The site on this DUF2807 domain-containing protein posed a problem of mixed chemistry. Its strands and adjoining loops set a few nonpolar side chains among many charged and amide-bearing ones, so a binder had to cover hydrophobic surface while providing for the polar groups around it.

Target sequence: MTTTKGNGILMQKMMPVSSFLHLHLSVNGQVELYQSDEERVEFEADENLIDYVTATNSGRTLYVTAEAGYRGLDFTSLKVKVYFRQLAKMYVRCEHGDVISKTPISQSCPFEVKIQSGGNVILQVEVPALKMLIQSHGDVILRGKCIEADIKTQAEGNLFARELIAEDVRIRNMSEGNVEVMSNRTISIAHFGEGYVHYYGNGKLIDVNQKGEGEIIHKRLIL

Starting 63-residue minibinder, the initial reference: GSKFFDPKKFSKKIKDLLKEKGIDLPEDLIVDDDMFDTVFDFYNKVSTEELKKRVLFLAKRLQ

A model of the two together, with the target as the first chain:
Amino acid sequence: MTTTKGNGILMQKMMPVSSFLHLHLSVNGQVELYQSDEERVEFEADENLIDYVTATNSGRTLYVTAEAGYRGLDFTSLKVKVYFRQLAKMYVRCEHGDVISKTPISQSCPFEVKIQSGGNVILQVEVPALKMLIQSHGDVILRGKCIEADIKTQAEGNLFARELIAEDVRIRNMSEGNVEVMSNRTISIAHFGEGYVHYYGNGKLIDVNQKGEGEIIHKRLIL
Amino acid sequence: GSKFFDPKKFSKKIKDLLKEKGIDLPEDLIVDDDMFDTVFDFYNKVSTEELKKRVLFLAKRLQ
Repeated sequence: MTTTKGNGILMQKMMPVSSFLHLHLSVNGQVELYQSDEERVEFEADENLIDYVTATNSGRTLYVTAEAGYRGLDFTSLKVKVYFRQLAKMYVRCEHGDVISKTPISQSCPFEVKIQSGGNVILQVEVPALKMLIQSHGDVILRGKCIEADIKTQAEGNLFARELIAEDVRIRNMSEGNVEVMSNRTISIAHFGEGYVHYYGNGKLIDVNQKGEGEIIHKRLIL
Repeated sequence: GSKFFDPKKFSKKIKDLLKEKGIDLPEDLIVDDDMFDTVFDFYNKVSTEELKKRVLFLAKRLQ
């Protein structure tokens, strides 16, 4: 296995892209998401590695990747800025590095996210419905607002979503990390994990299904 | 090992939960989303016989 190390001389590359509604991130670096009227991707990376970083449209999906066939790539720095108009789906497959929304993801269509990440994923959303599958060792931090949130967790990281203002919440947790959520109207919890589930807000707990030792605790938010 | 989500490790967690109820799945089986949803939705909500029927149907389909 040969790994090419970045030379530490940072260059920038901008790529205009075609329209997309699905974003597939397979990069190991810092990813920033910007909602905008223009769709493009900006890269900042080592001079000797930046040509391996690509953004490619296929159908309604934009694939943002950093691959060199069978070679490993060891960037000293990789920063990716993705400019999008709306996102129906996002797939995060990042062994390390954070994915951060730098603007709200604000739209009238639902947003579906799958996260396979070793780093943190930090999102601010304003969507009618959020569906999320979390298979992450890092933490997932959610804020903003939605009507429905349907979240499954299957890995080791924490979910911190008490600042996601949701009306109806469904949590299915089989992770080793802790879960924080809030609801204003209803909450349903299936908890098969070892961490705690803390739920905030005045939502009525309409269903609970528990296996394991992690406690489910209704917490008061002190304002 | 894997730096993030390991489907084999996760499948073992699901299989161990089912084994507590006397339901044995093949050792090399990798569970899918349907199996995950079925276990989460029904594990403590239906009889062991009904859970076994559902999960074995899904397991046969995966093989």

All structures and binding effects here were estimated by computation, and only experiments could confirm them. Each design was made from, and compared with, the reference, meaning the best design up to that point. Residues numbered above 63 belong to the target, and the rest to the binder.

## Design 1

The mutations p.Leu17Glu and p.Asp41Glu brought a predicted loss. Leu17, in the binder's first helix, had rested against the target's Met174, Phe192 and Lys211. Glutamate paired with Lys211 but gave up both nonpolar partners. Since Glu41 preserved the salt bridge to Arg170, the lost hydrophobic contact was the likelier cause.

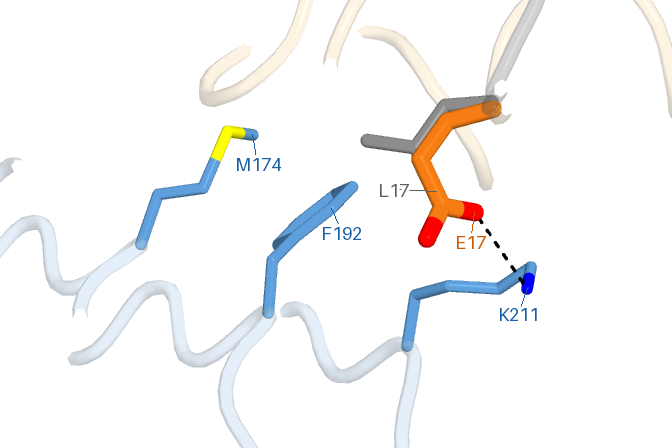
The p.Leu17Glu site, with the old side chain gray, the new one orange, and target Met174, Phe192 and Lys211 blue. The close-ups each come from a single predicted structure, whose polar contacts are dashed; some don't hold up in repeat predictions, and the text doesn't count them.

## Design 2

With p.Phe4Glu, p.Phe5Val and p.Lys45Glu, the modelled interface deteriorated. Phe4, in the binder's N-terminal loop, had lain across Arg93, Glu95, Gln116, Ser117 and His137; its replacement put a negative charge beside Glu95. Val5 kept Gln135 and reached Gln116 and Ser117, but left Gln154. Reversing the charge at 45 removed the salt bridge to Asp207. Either acid could have been costly near a target carboxylate.

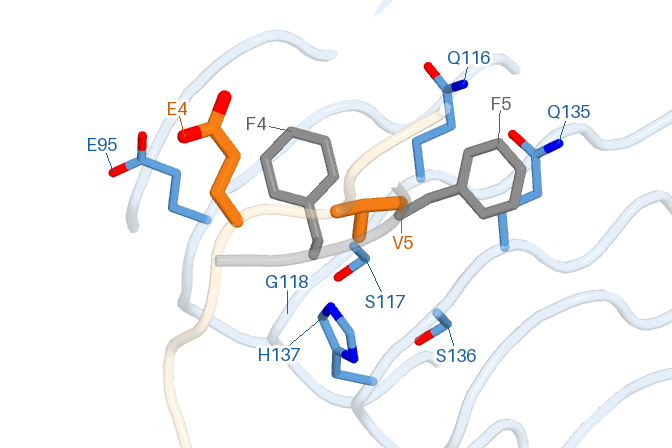
Mutations p.Phe4Glu and p.Phe5Val, with target Glu95, Gln116, Ser117, Gln135 and His137.

## Design 3

Predicted affinity was far lower for p.Phe40Tyr with p.Tyr43Lys, and no reliable binding arrangement emerged. Phe40, in the second helix, had nestled among Arg172, Asn173, Met174, Ala190 and Phe192, while Tyr43 covered Phe192 and Lys211. The added hydroxyl may have lacked room, or the new lysine may have repelled Lys211.

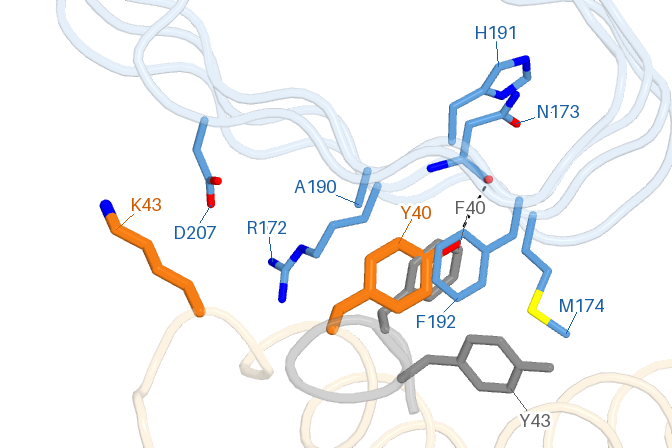
Mutations p.Phe40Tyr and p.Tyr43Lys, with target Arg172, Met174, Ala190 and Phe192.

## Design 4

Combining p.Lys3Met and p.Asp37Asn left predicted affinity essentially unchanged. Asn37 hydrogen-bonded to Lys152 and Arg172 where aspartate had formed salt bridges, suggesting that a neutral acceptor could serve there. Met3 lost the backbone hydrogen bond to His137 and only grazed Glu95. The starting design remained the reference.

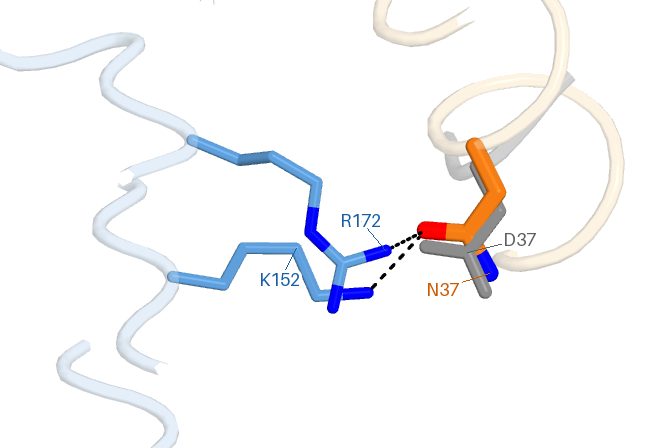
Mutation p.Asp37Asn, with target Lys152 and Arg172.

## Design 5

The pair p.Ser2Ile and p.Val39Ser produced a large predicted loss, leaving the binder's placement uncertain. Ser2 had no persistent target contact and Val39 only brushed Phe192, so the contacts did not explain the result.

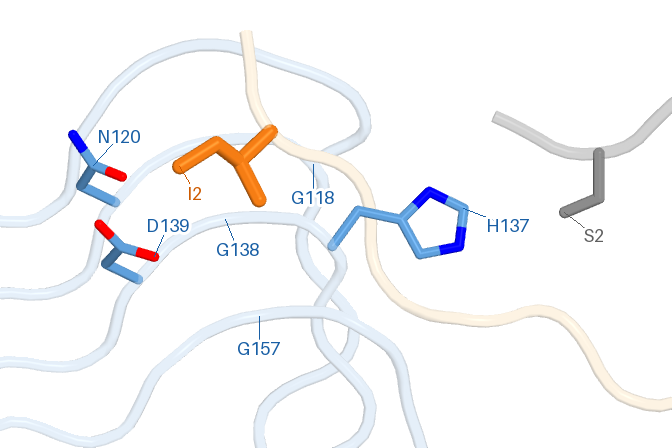
Mutation p.Ser2Ile, laid onto the reference pose, with target Gly118, His137 and Asp139.

## Design 6

A design carrying p.Phe4Trp and p.Phe40Glu was far inferior by the score. Trp4 retained much of the old packing but lost His137. Glu40 kept Arg172, Met174 and the backbone hydrogen bond to Asn209, yet withdrew from Asn173, Ala190 and Phe192. A carboxylate probably suited this partly nonpolar hollow poorly, although its effect was not isolated.

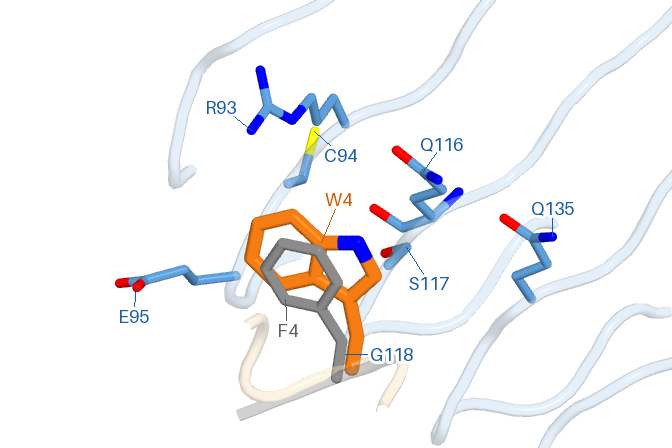
Mutation p.Phe4Trp, with target Arg93, Cys94, Glu95, Gln116 and Ser117.

## Design 7

After p.Phe4Met, p.Leu17Phe and p.Lys45Pro, the modelled interface deteriorated sharply, and the complex could not be placed with confidence. Position 4 lost its ring, a bulkier residue replaced the leucine beside Met174 and Phe192, and proline could not pair with Asp207. Any of these might have contributed.

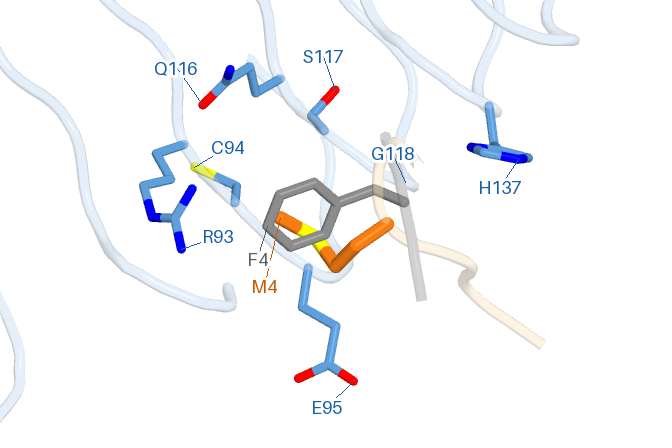
Mutation p.Phe4Met, with target Arg93, Glu95, Gln116 and His137.

## Design 8

Together, p.Phe10Arg and p.Lys13Ser gave much lower predicted affinity and no dependable pose. Phe10, in the first helix, had packed against Gln154 and Met174, whereas Lys13 only skimmed Met174 and Glu176. Exchanging the ring for a charged group was the more plausible liability.

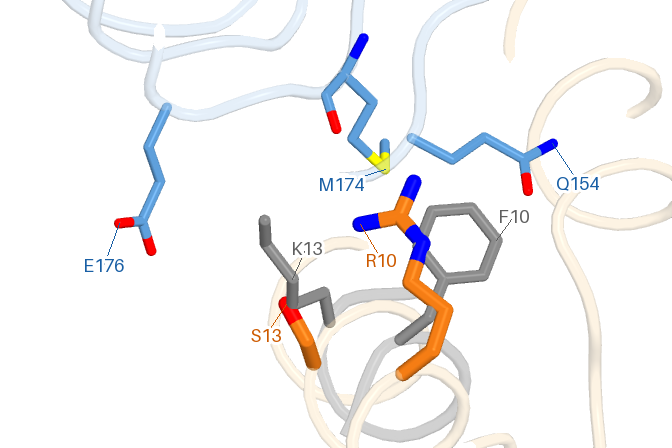
Mutations p.Phe10Arg and p.Lys13Ser, laid onto the reference pose, with target Gln154, Met174 and Glu176.

## Design 9

Introducing p.Lys3Ser and p.Tyr43Gln led to a large predicted loss, without a well-defined complex. Lys3 had bonded to His137 through the backbone, and its replacement had been tolerated in design 4. That cast more suspicion on removing the Tyr43 ring from Phe192 and Lys211.

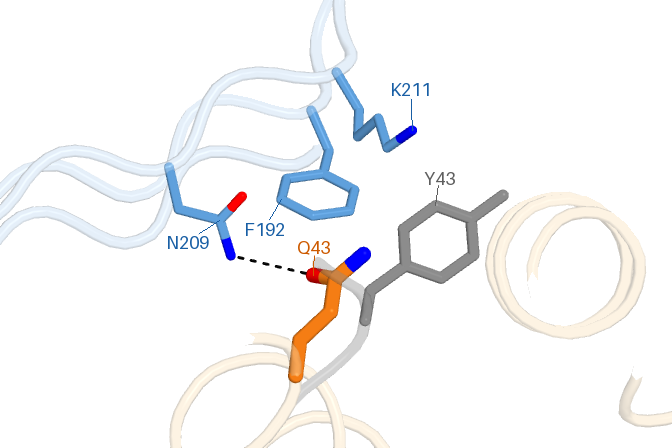
Mutation p.Tyr43Gln, with target Phe192, Asn209 and Lys211.

## Design 10

Predicted affinity was lower with p.Lys3Thr and p.Phe5Met. Neither new residue held a lasting contact: the packing of position 5 against Gln135 and Gln154 disappeared, as did the backbone hydrogen bonds from positions 3 and 4 to His137. The N-terminal loop appeared to have loosened.

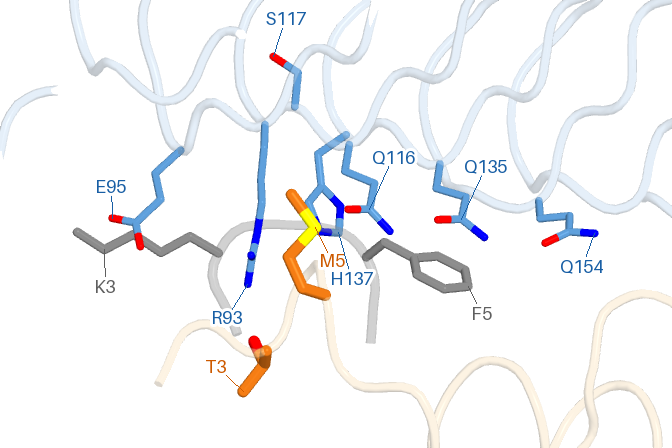
Mutations p.Phe5Met and p.Lys3Thr, with target Gln135, His137 and Gln154.

## Design 11

The combination of p.Phe5Tyr, p.Lys9Leu and p.Tyr43His was markedly inferior by the score and yielded no trustworthy pose. It added a hydroxyl near Gln135 and Gln154, removed the charge that had paired with Glu156, and put a smaller, more polar ring at the position facing Phe192. Their effects could not be separated.

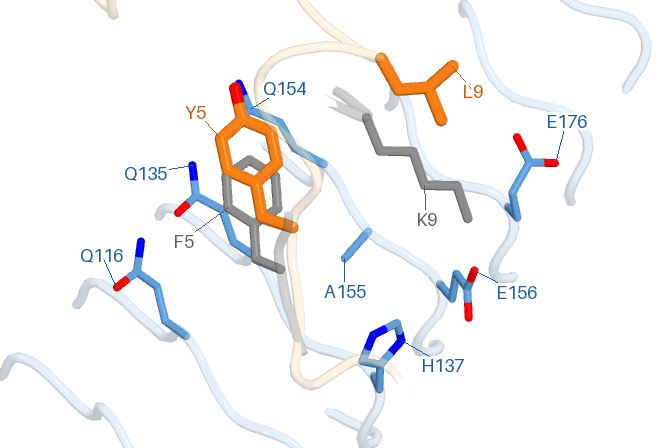
Mutations p.Phe5Tyr and p.Lys9Leu, with target Gln135, Gln154 and Glu156.

## Design 12

With p.Ser2Asn and p.Ile14Val, the modelled interface held about level. Asn2 added a hydrogen bond and packing with Gln116, and the shorter Val14 still reached Met174. The extra contact brought no net benefit, and neither mutation was retained.

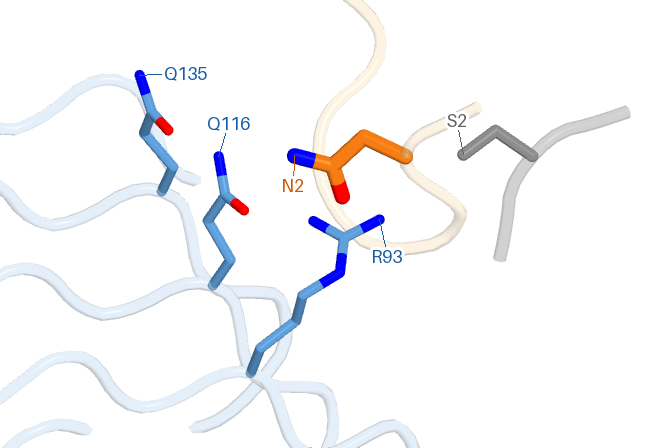
Mutation p.Ser2Asn, with the old binder laid onto the new pose, beside target Arg93, Gln116 and Gln135.

## Design 13

For p.Lys13Pro, p.Phe40Ser and p.Asn44His, predicted affinity was far lower. Ser40 touched only Arg172, presumably leaving the hollow largely empty. His44 met Phe192 and kept the hydrogen bond to the Gln210 backbone, but lost the one to Asn209. Proline may also have distorted the first helix.

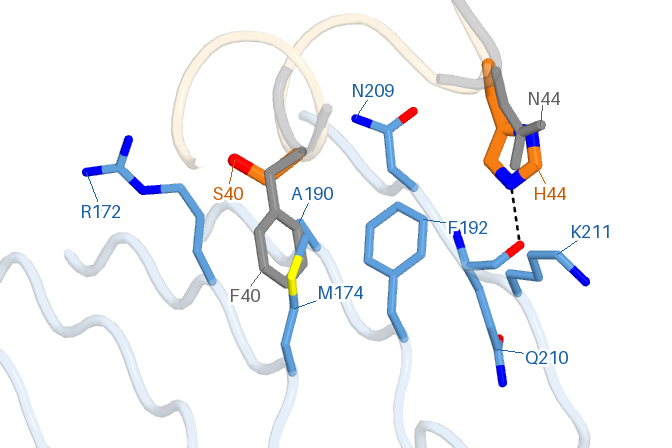
Mutations p.Phe40Ser and p.Asn44His, with target Arg172, Phe192, Asn209 and Gln210.

## Design 14

The mutations p.Leu17Ile, p.Glu20Asp and p.Asp33Asn brought a predicted gain. Ile17 left Met174 but, unlike the earlier glutamate, stayed against Phe192 as well as Lys211. Asp20 kept the salt bridge to Lys211 and also packed against it, perhaps giving a closer fit. Asn33 made only glancing contact with Lys152 and Gln154. Elsewhere, Val39 settled against Phe192, and Phe4 reached Gly118 while losing its hydrogen bond to His137. No single mutation could be credited, and all three entered the new reference.

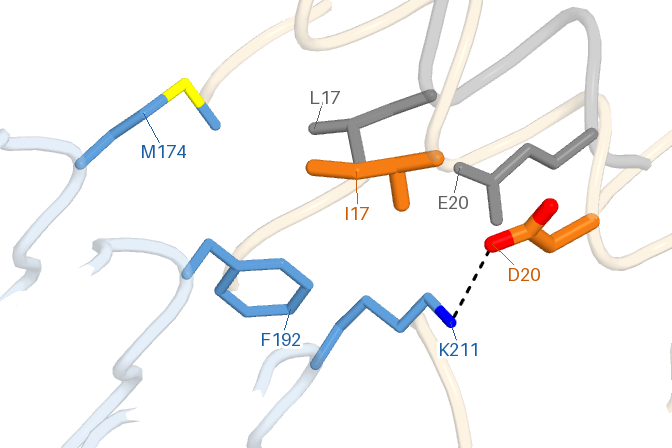
Mutations p.Leu17Ile and p.Glu20Asp, with target Met174, Phe192 and Lys211.

## Design 15

Pairing p.Phe4Leu with p.Phe5Met made no appreciable difference to predicted affinity. Leu4 kept Glu95 and Gln116 and touched Arg93, but left Ser117, Gly118 and His137; Lys3 lost a salt bridge to Glu95. Met5, detached in design 10, here lay along Gln135, Ser136, His137, Ala155 and Glu156, possibly compensating. Its fit seemed to depend on its neighbors. The reference stood.

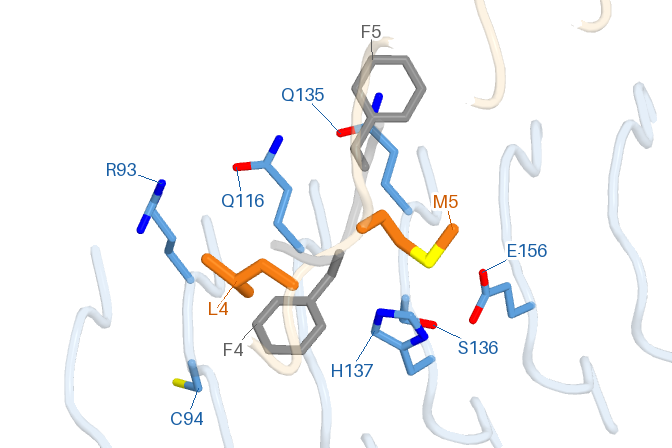
Mutations p.Phe4Leu and p.Phe5Met, with target Arg93, Gln116, Gln135, His137 and Glu156.

## Design 16

The modelled interface improved with p.Met35Ile and p.Phe42Asn, and both were carried forward. Position 35 had no sustained target contact before or after, and position 42 merely brushed Asn209 in both forms. Asn33, however, gained hydrogen bonds to Lys152 and Gln154, and Phe36 met Lys152, while some packing at 10, 39 and 40 was lost. The benefit may have been indirect, through a shift of the second helix.

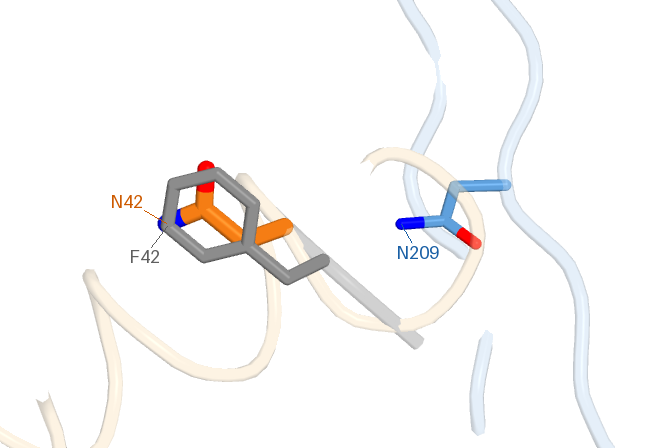
Mutation p.Phe42Asn, with target Asn209.

## Design 17

The design with p.Phe40Met and p.Leu56Asn was superior by the score and became the reference. Met40 lost Met174 but kept Arg172, Asn173, Ala190, Phe192 and the backbone hydrogen bond to Asn209. Flexible and nonpolar, it plausibly fitted the hollow better than tyrosine, glutamate or serine. Position 56, in the third helix, remained off the interface, and Asn33 lost its bond to Lys152. The contacts did not reveal which mutation supplied the gain.

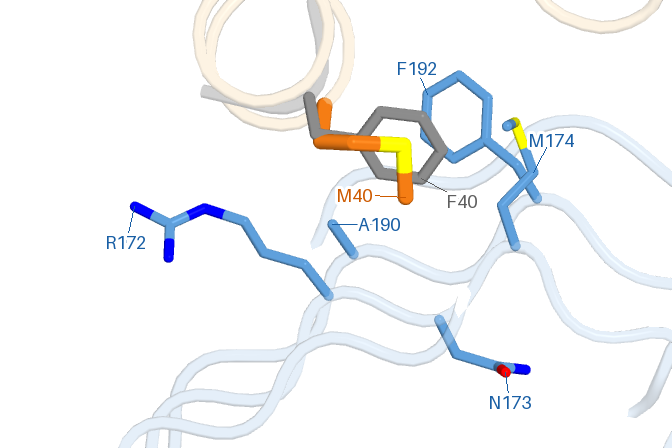
Mutation p.Phe40Met, with target Arg172, Asn173, Met174, Ala190 and Phe192.

## The resulting binder

Design 17 was the best overall, with a confidently modelled interface and a large predicted gain over the start. It carried p.Leu17Ile, p.Glu20Asp, p.Asp33Asn, p.Met35Ile, p.Phe40Met, p.Phe42Asn and p.Leu56Asn.

Final sequence: GSKFFDPKKFSKKIKDILKDKGIDLPEDLIVDNDIFDTVMDNYNKVSTEELKKRVNFLAKRLQ

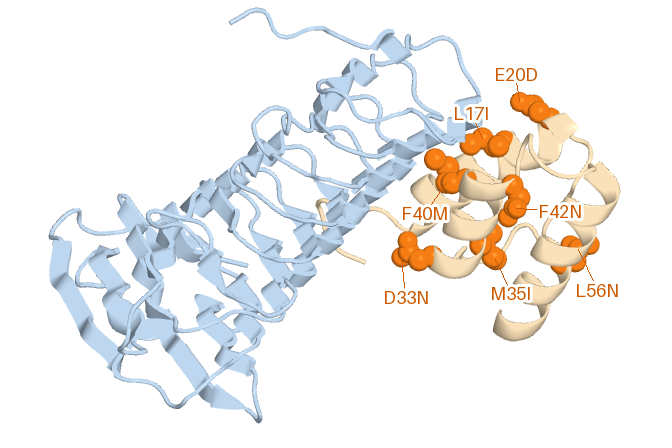
The final complex, with the target pale blue, the binder pale orange, and side chains that differ from the start as orange spheres.

## What the predictions favored

The predictions favored nonpolar cover over the target's Met174, Ala190 and Phe192: methionine or phenylalanine at binder position 40, isoleucine or leucine at 17, a branched aliphatic residue at 14, and aromatic rings at 10, 36 and 43. Phe4 and Phe5 formed a second patch around Gln116 and Gln135, where leucine and methionine together were also tolerated.

Around these, the favored arrangement matched the target's polar groups. Acids at 20, 37 and 41 faced Lys211, Lys152, Arg172 and Arg170, though asparagine appeared adequate at 37. Lysines at 3, 9, 13 and 45 met Glu95, Glu156, Glu176 and Asp207, respectively. Asn33 bonded to Gln154, and Asn44 to Asn209 and Gln210.

The predictions disfavored designs with charged residues at 4, 10, 17 or 40, a hydroxyl at 40, glutamate at 45, proline at 13 or 45, or any tested replacement for Tyr43. Because the mutations were always tried in groups, each of these cautions remained an inference.